# Side-chain changes in a minibinder against PhoP

The binder covers a largely helical surface of PhoP, a two-component response regulator from Bacteroidota. Methionines, phenylalanines and other nonpolar residues form a patch there, bordered by acidic side chains.

Target sequence: MNDNKTILICDDDEGILDMLEMVFEDSPYTVIAEQNSLNVKGIVEKQSPDLVVLDLWMPVLSGDQVLKMIRKNPKTETLPVIIISASREGKKIATNAGATAYISKPFDFEELMTMVNHLMS

Starting binder, 78 residues: SMREALFNYFLEQKDKFPEYIAKSLRKFTLRILEAGTRKELRKYVKAFLQFLKIFGFGENQEITDEMKRQAEEILAAA

Predicted starting complex, target first:
């Protein structure tokens, strides 16, 4: 049972956030949707999500920069993080920053859900 | 209405998609149909368009392209 587990999703595109929230509504997971990458660190510290999904290219702090901040904090260094990106270079950037997994855009919905369920188990 | 047309189009095509995609398509098209304010309608249509952009390419592309066209028409009118 994965009820009560929380996913934090950060993407600067409001439409993608709204879409992902709707996709996860029937799942056992609670979703925290955040548009502003500057807020991610605080949310992780206060709400202790079980998984973070980050878009790579965001204004102010990119997903790899956010991920590096998560990995530097001993309390969150093992937190599962998925990086999503359309960028050719995105997989190497995500791996170098310490991503748990990487999904390229466009992606199969089943691929995303399988990955999430695996990491939440 | 255009929203009814979109939902009915989904109902006609639903069996051509895997169940997990069809469930999402139903959710989006139903939320669009039932939206009570212009703000909600625009939110749901934009979310649906993002879903179709991320999925919907491949063997069902012509179906998702038609859904996209109808969704864009709804958004333009909202």
């Amino acid at each position: 049972m994965n009820d009560n587990k929380t996913i934090l999703i950060c993407d600067d595109d409001e439409g993608i956030l709204d879409m992902l929230e709707m996709v996860f509504e029937d799942s056992p997971y609670t979703v925290i949707a955040e548009q502003n990458s500057l807020n991610v660190k605080g949310i992780v510290e206060k709400q202790s999500p079980d998984l973070v999904v980050l878009d790579l290219w965001m204004p102010v702090l990119s997903g790899d920069q956010v991920l590096k901040m998560i990995r530097k904090n001993p309390k969150t260094e093992t937190l599962p993080v998925i990086i999503i990106s359309a960028s050719r270079e995105g997989k190497k950037i995500a791996t170098n920053a310490g991503a748990t997994a990487y999904i390229s855009k466009p992606f199969d919905f089943e691929e995303l859900m399988t990955m999430v369920n695996h990491l939440m188990s | 209405s255009m929203r009814e047309a979109l939902f009915n189009y989904f109902l006609e095509q639903k069996d051509k998609f895997p169940e997990y995609i069809a469930k999402s398509l139903r959710k989006f098209t139903l939320r669009i149909l039932e939206a009570g304010t212009r703000k909600e309608l625009r939110k749901y249509v934009k979310a649906f368009l993002q879903f179709l952009k991320i999925f919907g390419f491949g063997e069902n592309q012509e179906i998702t392209d038609e859904m996209k066209r109808q969704a864009e028409e709804i958004l333009a009118a909202a």

The binder meets this patch with helices 2 and 3 and the following loop. All structures and binding outcomes here are computed predictions, not laboratory measurements. Each trial is compared with the baseline, the best design so far, and its changes are kept only where stated.

## Trial 1: I54T

Binder I54, in helix 3, rests against target M19 and F107. With threonine, the modelled interface deteriorates. T54 reaches the same pair, but its smaller, more polar side chain probably covers them less well.

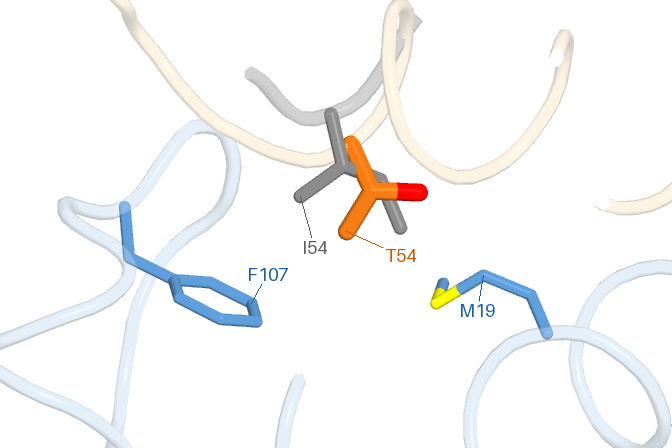
I54T beside target M19 and F107, with the old side chain gray, the new one orange and target residues blue. These views use one predicted model apiece and draw its polar contacts as dashes; the text counts only contacts that most of the models share.

## Trial 2: Q50W+F51W

In helix 3, binder Q50 touches target G15, I16 and M19, while binder F51 touches target M19 and V23. The modelled interface deteriorates sharply. The binder can no longer be placed reliably, suggesting that one or both tryptophans are too bulky.

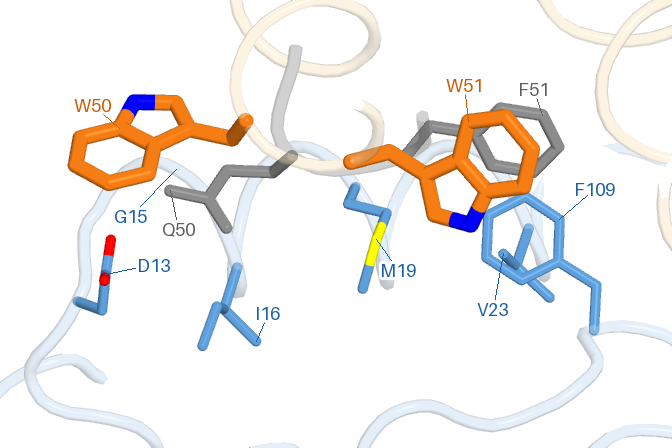
Q50W+F51W with target D13, G15, I16, M19, V23 and F109.

## Trial 3: T64A

Binder T64 lies in helix 4 and makes no consistent contact with the target. The modelled interface improves, and T64A joins the baseline. Alanine makes no lasting contact either, so the benefit may be indirect, perhaps through its greater preference for helices.

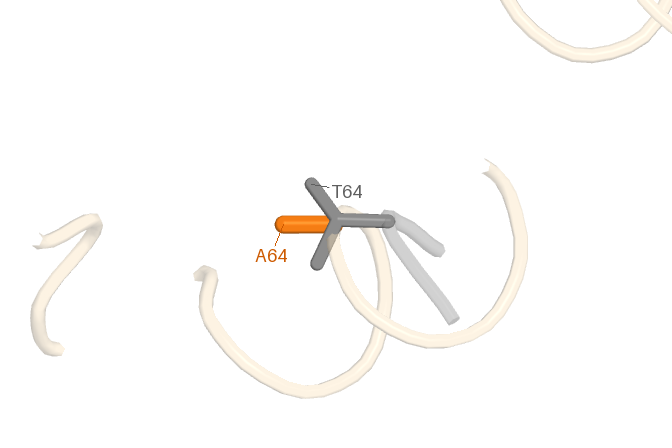
T64A, with no target residue near enough to draw.

## Trial 4: I54R

Binder I54 now touches target I16, M19 and F107, sharing a backbone hydrogen bond with the last. The change makes the modelled interface deteriorate. Arginine keeps that bond but trades packing against target F107 for target K105, whose like charge probably repels it.

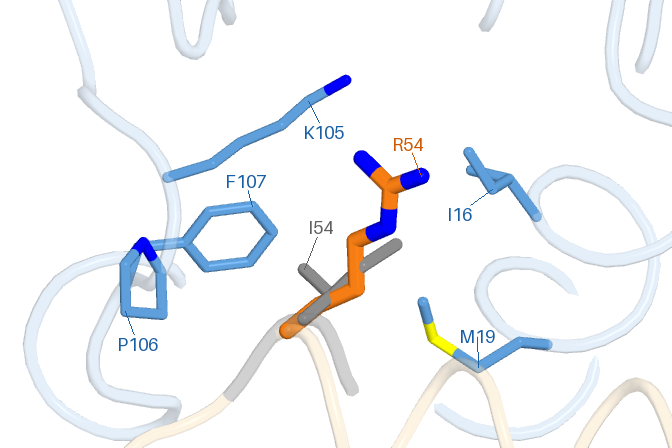
I54R among target I16, M19, K105 and F107.

## Trial 5: Y20I+F28M

In helix 2, binder Y20 lies against target F109 and E110, hydrogen bonding to the latter, and binder F28 covers target M19, M22 and V23. The modelled interface is essentially unchanged. I20 loses the hydrogen bond but adds target M113, while M28 retains target M19 and M22. Both changes may be tolerated, or their effects may cancel.

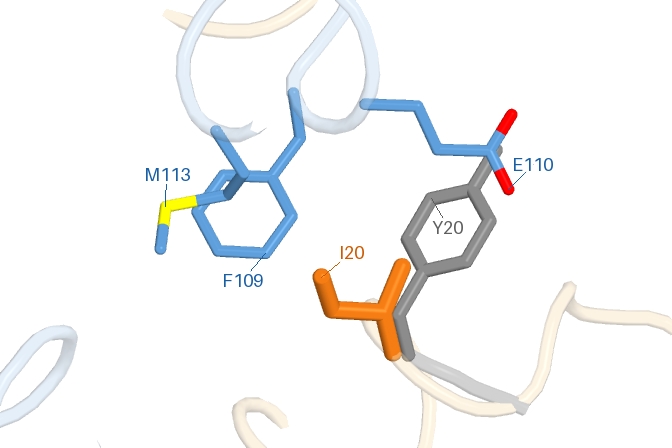
Y20I beside target F109, E110 and M113.

## Trial 6: Q50I

In this baseline, binder Q50 hydrogen bonds to target D13 as well as touching target G15, I16 and M19. With isoleucine, the modelled interface deteriorates. The packing partners remain, so the likely cost is the hydrogen bond, which a hydrocarbon side chain cannot make.

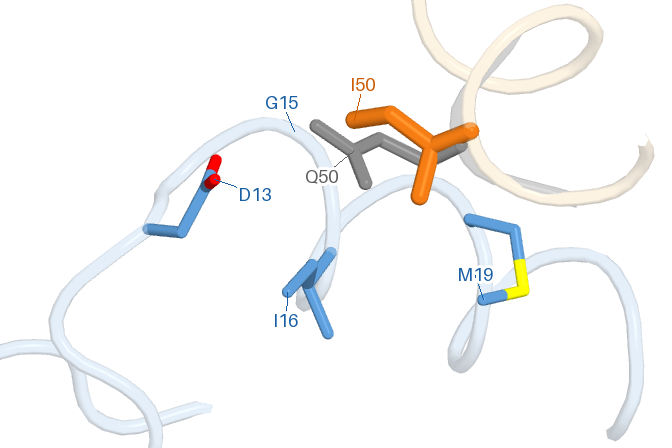
Q50I with target D13, G15, I16 and M19.

## Trial 7: F55Y

Binder F55, in the loop, sits among target M19, F107, D108, F109 and L112. A large deterioration of the modelled interface follows. Tyrosine touches only target D108, and binder G56 loses its backbone hydrogen bond to target F107. The added hydroxyl probably fits poorly in this mostly nonpolar pocket and displaces the loop.

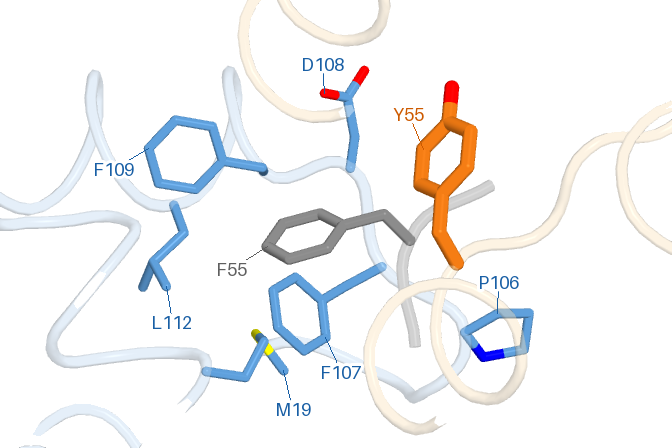
F55Y among target M19, F107, D108, F109 and L112.

## Trial 8: K27N+G56Q

Binder K27, in helix 2, forms salt bridges with target E25 and D26, and both touches target M22 and hydrogen bonds to its backbone. Binder G56 bonds to the backbone of target F107. The modelled interface deteriorates. N27 hydrogen bonds to target M22 and E25 but forms no salt bridges, Q56 loses the backbone bond, and binder Q50 leaves target I16. Either change could be responsible.

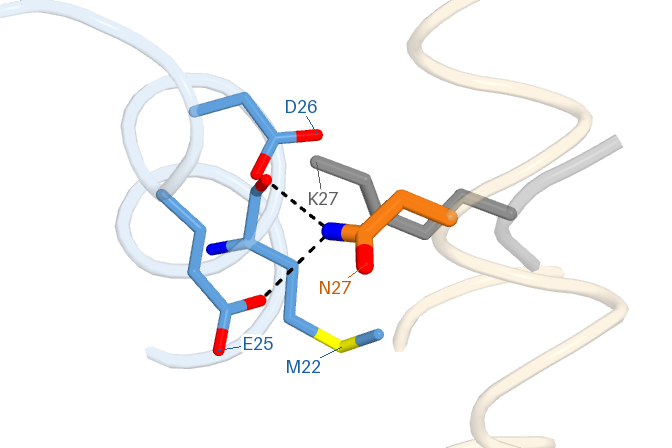
K27N beside target M22, E25 and D26.

## Trial 9: I21E+F28R

Binder I21, in helix 2, touches target F109, and binder F28 covers target M19, M22 and V23. Here the modelled interface deteriorates severely, and no dependable binding arrangement emerges. Burying charge against nonpolar residues is a plausible cause, though the two changes cannot be separated.

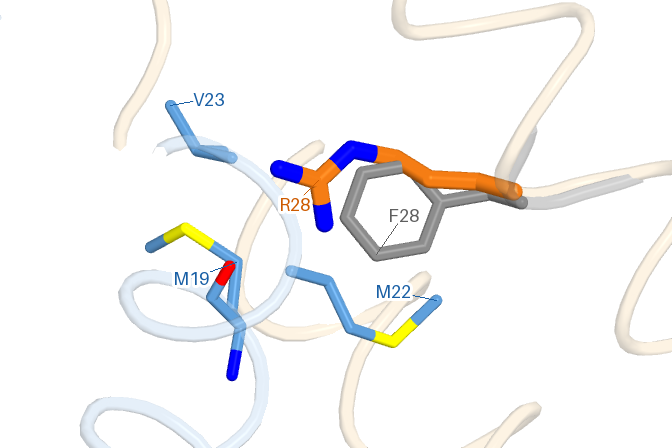
F28R laid onto the earlier design's pose, with target M19, M22 and V23.

## Trial 10: F28I+F51Q

Binder F28 and F51 together cover target M19, M22, V23 and F109. Replacing both rings makes the modelled interface deteriorate greatly. The binder's position becomes uncertain, perhaps because the new pair offers too little nonpolar surface to the center of the patch.

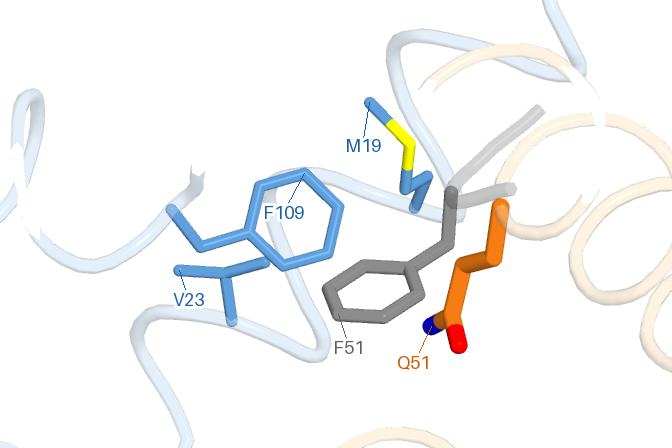
F51Q with target M19, V23 and F109.

## Trial 11: S24L

Binder S24, in helix 2, only grazes target F109. The modelled interface improves greatly, and S24L is carried forward. Leucine packs against target V23 and F109, probably filling a nonpolar space that serine leaves open. This apparently outweighs the contacts lost between binder F28 and target V23, and between binder F55 and target L112.

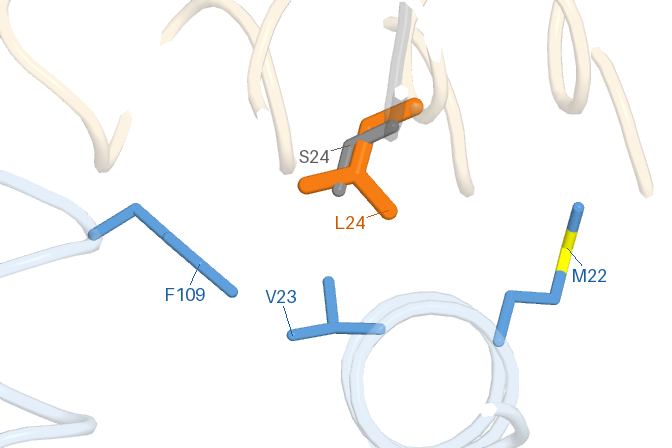
S24L beside target M22, V23 and F109.

## Trial 12: F10Y

Binder F10, in helix 1, has no persistent target contact. The modelled interface holds steady, so the baseline stands. Tyrosine also finds no partner on the target, which may explain why its hydroxyl matters little.

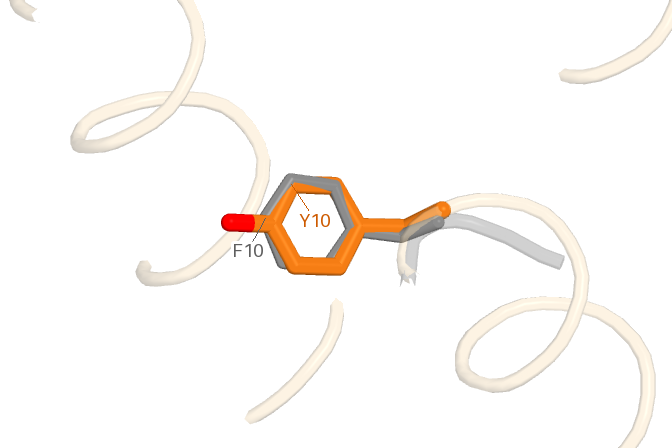
F10Y, with no target residue within drawing distance.

## Trial 13: I21M

Binder I21 leans on target F109. With methionine, the modelled interface stays about the same. M21 only brushes that ring, and binder Y20 loses its hydrogen bond to target E110, suggesting that these contacts have some latitude.

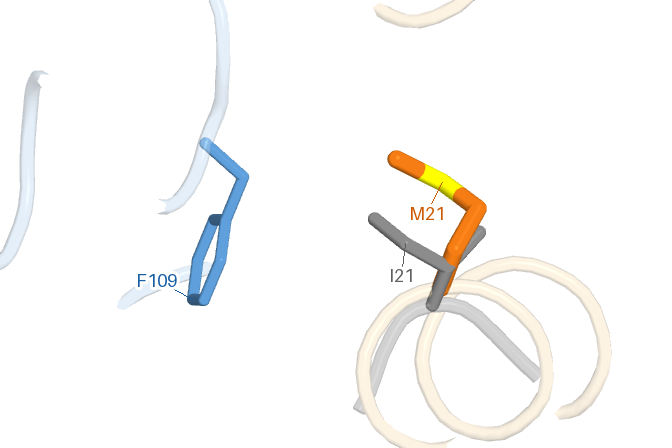
I21M next to target F109.

## Trial 14: K27I

Binder K27 links the backbone of target M22 with the acidic target residues E25 and D26. The modelled interface deteriorates markedly. Isoleucine scarcely reaches these residues, and binder Q50 also loses its hydrogen bond to target D13. This acidic edge appears to need lysine's reach and positive charge.

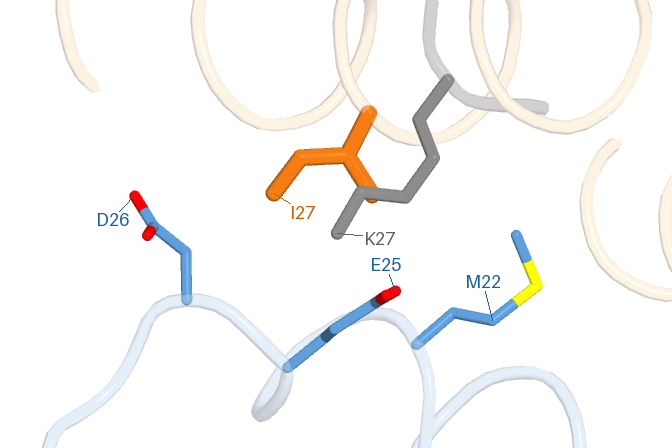
K27I with target M22, E25 and D26.

## Trial 15: I54T+G56K

Binder I54 touches target I16, M19 and F107, and both it and binder G56 share backbone hydrogen bonds with target F107. The modelled interface improves, and both changes enter the baseline.

The backbone bonds persist. T54 gives up target I16, but K56 adds packing against target P106 and F107, and binder F55 regains target L112. Since I54T alone is unfavorable in trial 1, lysine's long side chain may supply the gain. However, that trial uses a different baseline, and G56K is never tested alone.

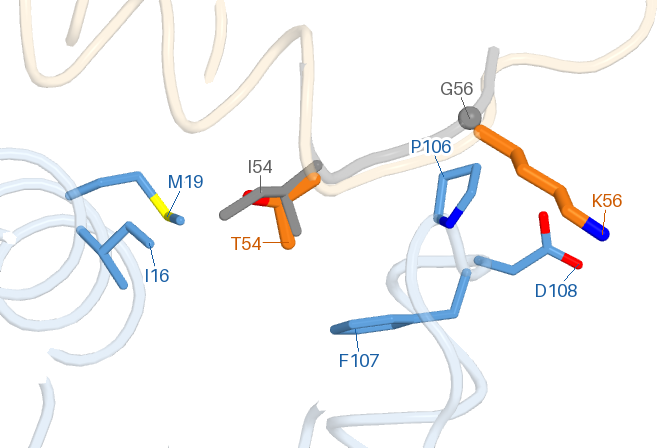
I54T+G56K with target I16, M19, P106 and F107.

## Trial 16: F28L

Binder F28 now spans target M19 and M22. With leucine, the modelled interface deteriorates. L28 touches only target M22, so reach may matter more than aromaticity: the longer methionine in trial 5 keeps both partners.

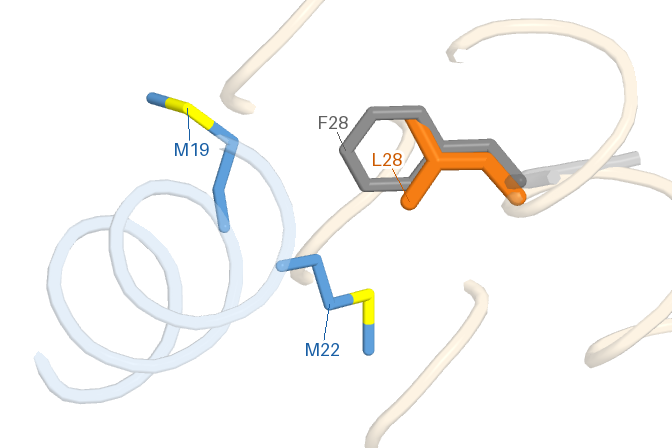
F28L beside target M19 and M22.

## Trial 17: F28W+F55I

Binder F28 covers target M19 and M22, while binder F55 contacts target M19, F107, D108, F109 and L112. The result is a deterioration of the modelled interface. W28 keeps both methionines, but I55 retains only target F107 and F109. Binder F51 gains target F109, and binder K27 loses its hydrogen bond to target M22. An underfilled pocket is a plausible cause, although tryptophan's bulk may contribute.

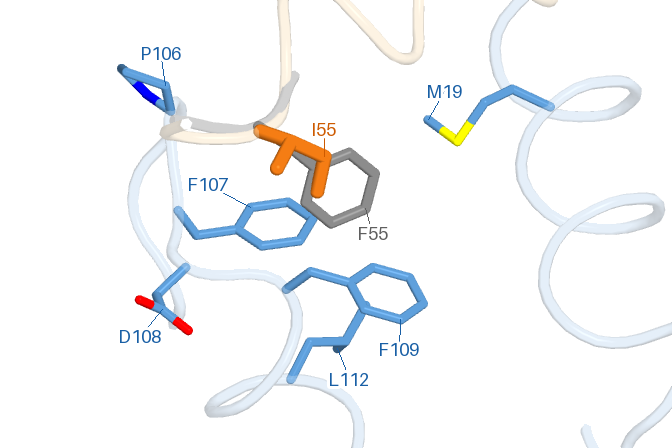
F55I among target M19, F107, D108, F109 and L112.

## The resulting design: S24L+I54T+G56K+T64A

The best design is the one from trial 15. Its modelled interface improves greatly on the start and is predicted with confidence.

Final sequence: SMREALFNYFLEQKDKFPEYIAKLLRKFTLRILEAGTRKELRKYVKAFLQFLKTFKFGENQEIADEMKRQAEEILAAA

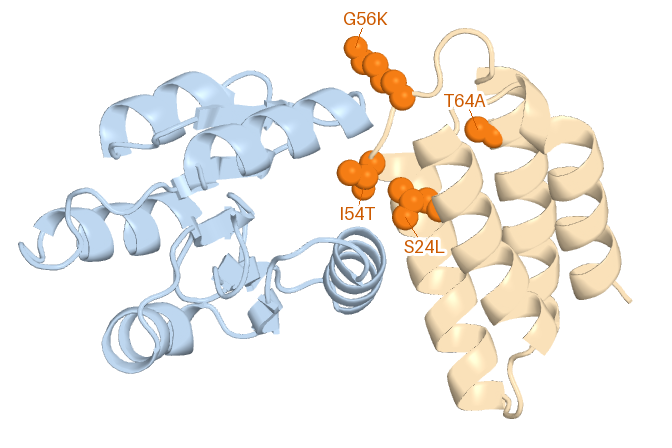
The final complex, with the target pale blue, the binder pale orange and side chains that differ from the start as orange spheres.

## What PhoP wants from a binder

The predictions favor a nonpolar center, with binder L24, F28, F51 and F55 covering target M19, M22, V23, F107 and F109. On the binder, position 24 prefers leucine to serine, position 28 appears to need enough reach for both methionines, and position 55 does best with phenylalanine. Position 51 is varied only in pairs, so its own requirement is less certain.

Around this center, the models favor binder K27 against target E25 and D26, binder Q50 as a hydrogen bond donor to target D13, and backbone bonds from binder positions 54 and 56 to target F107. Binder T54 is favored in combination with K56, and binder A64 helps without a steady target contact.

The predictions argue against removing the polar contacts at binder positions 27 and 50, adding a hydroxyl to binder F55, or placing arginine near target K105. They also disfavor paired changes that crowd the center, strip away its rings or put charges against its nonpolar residues.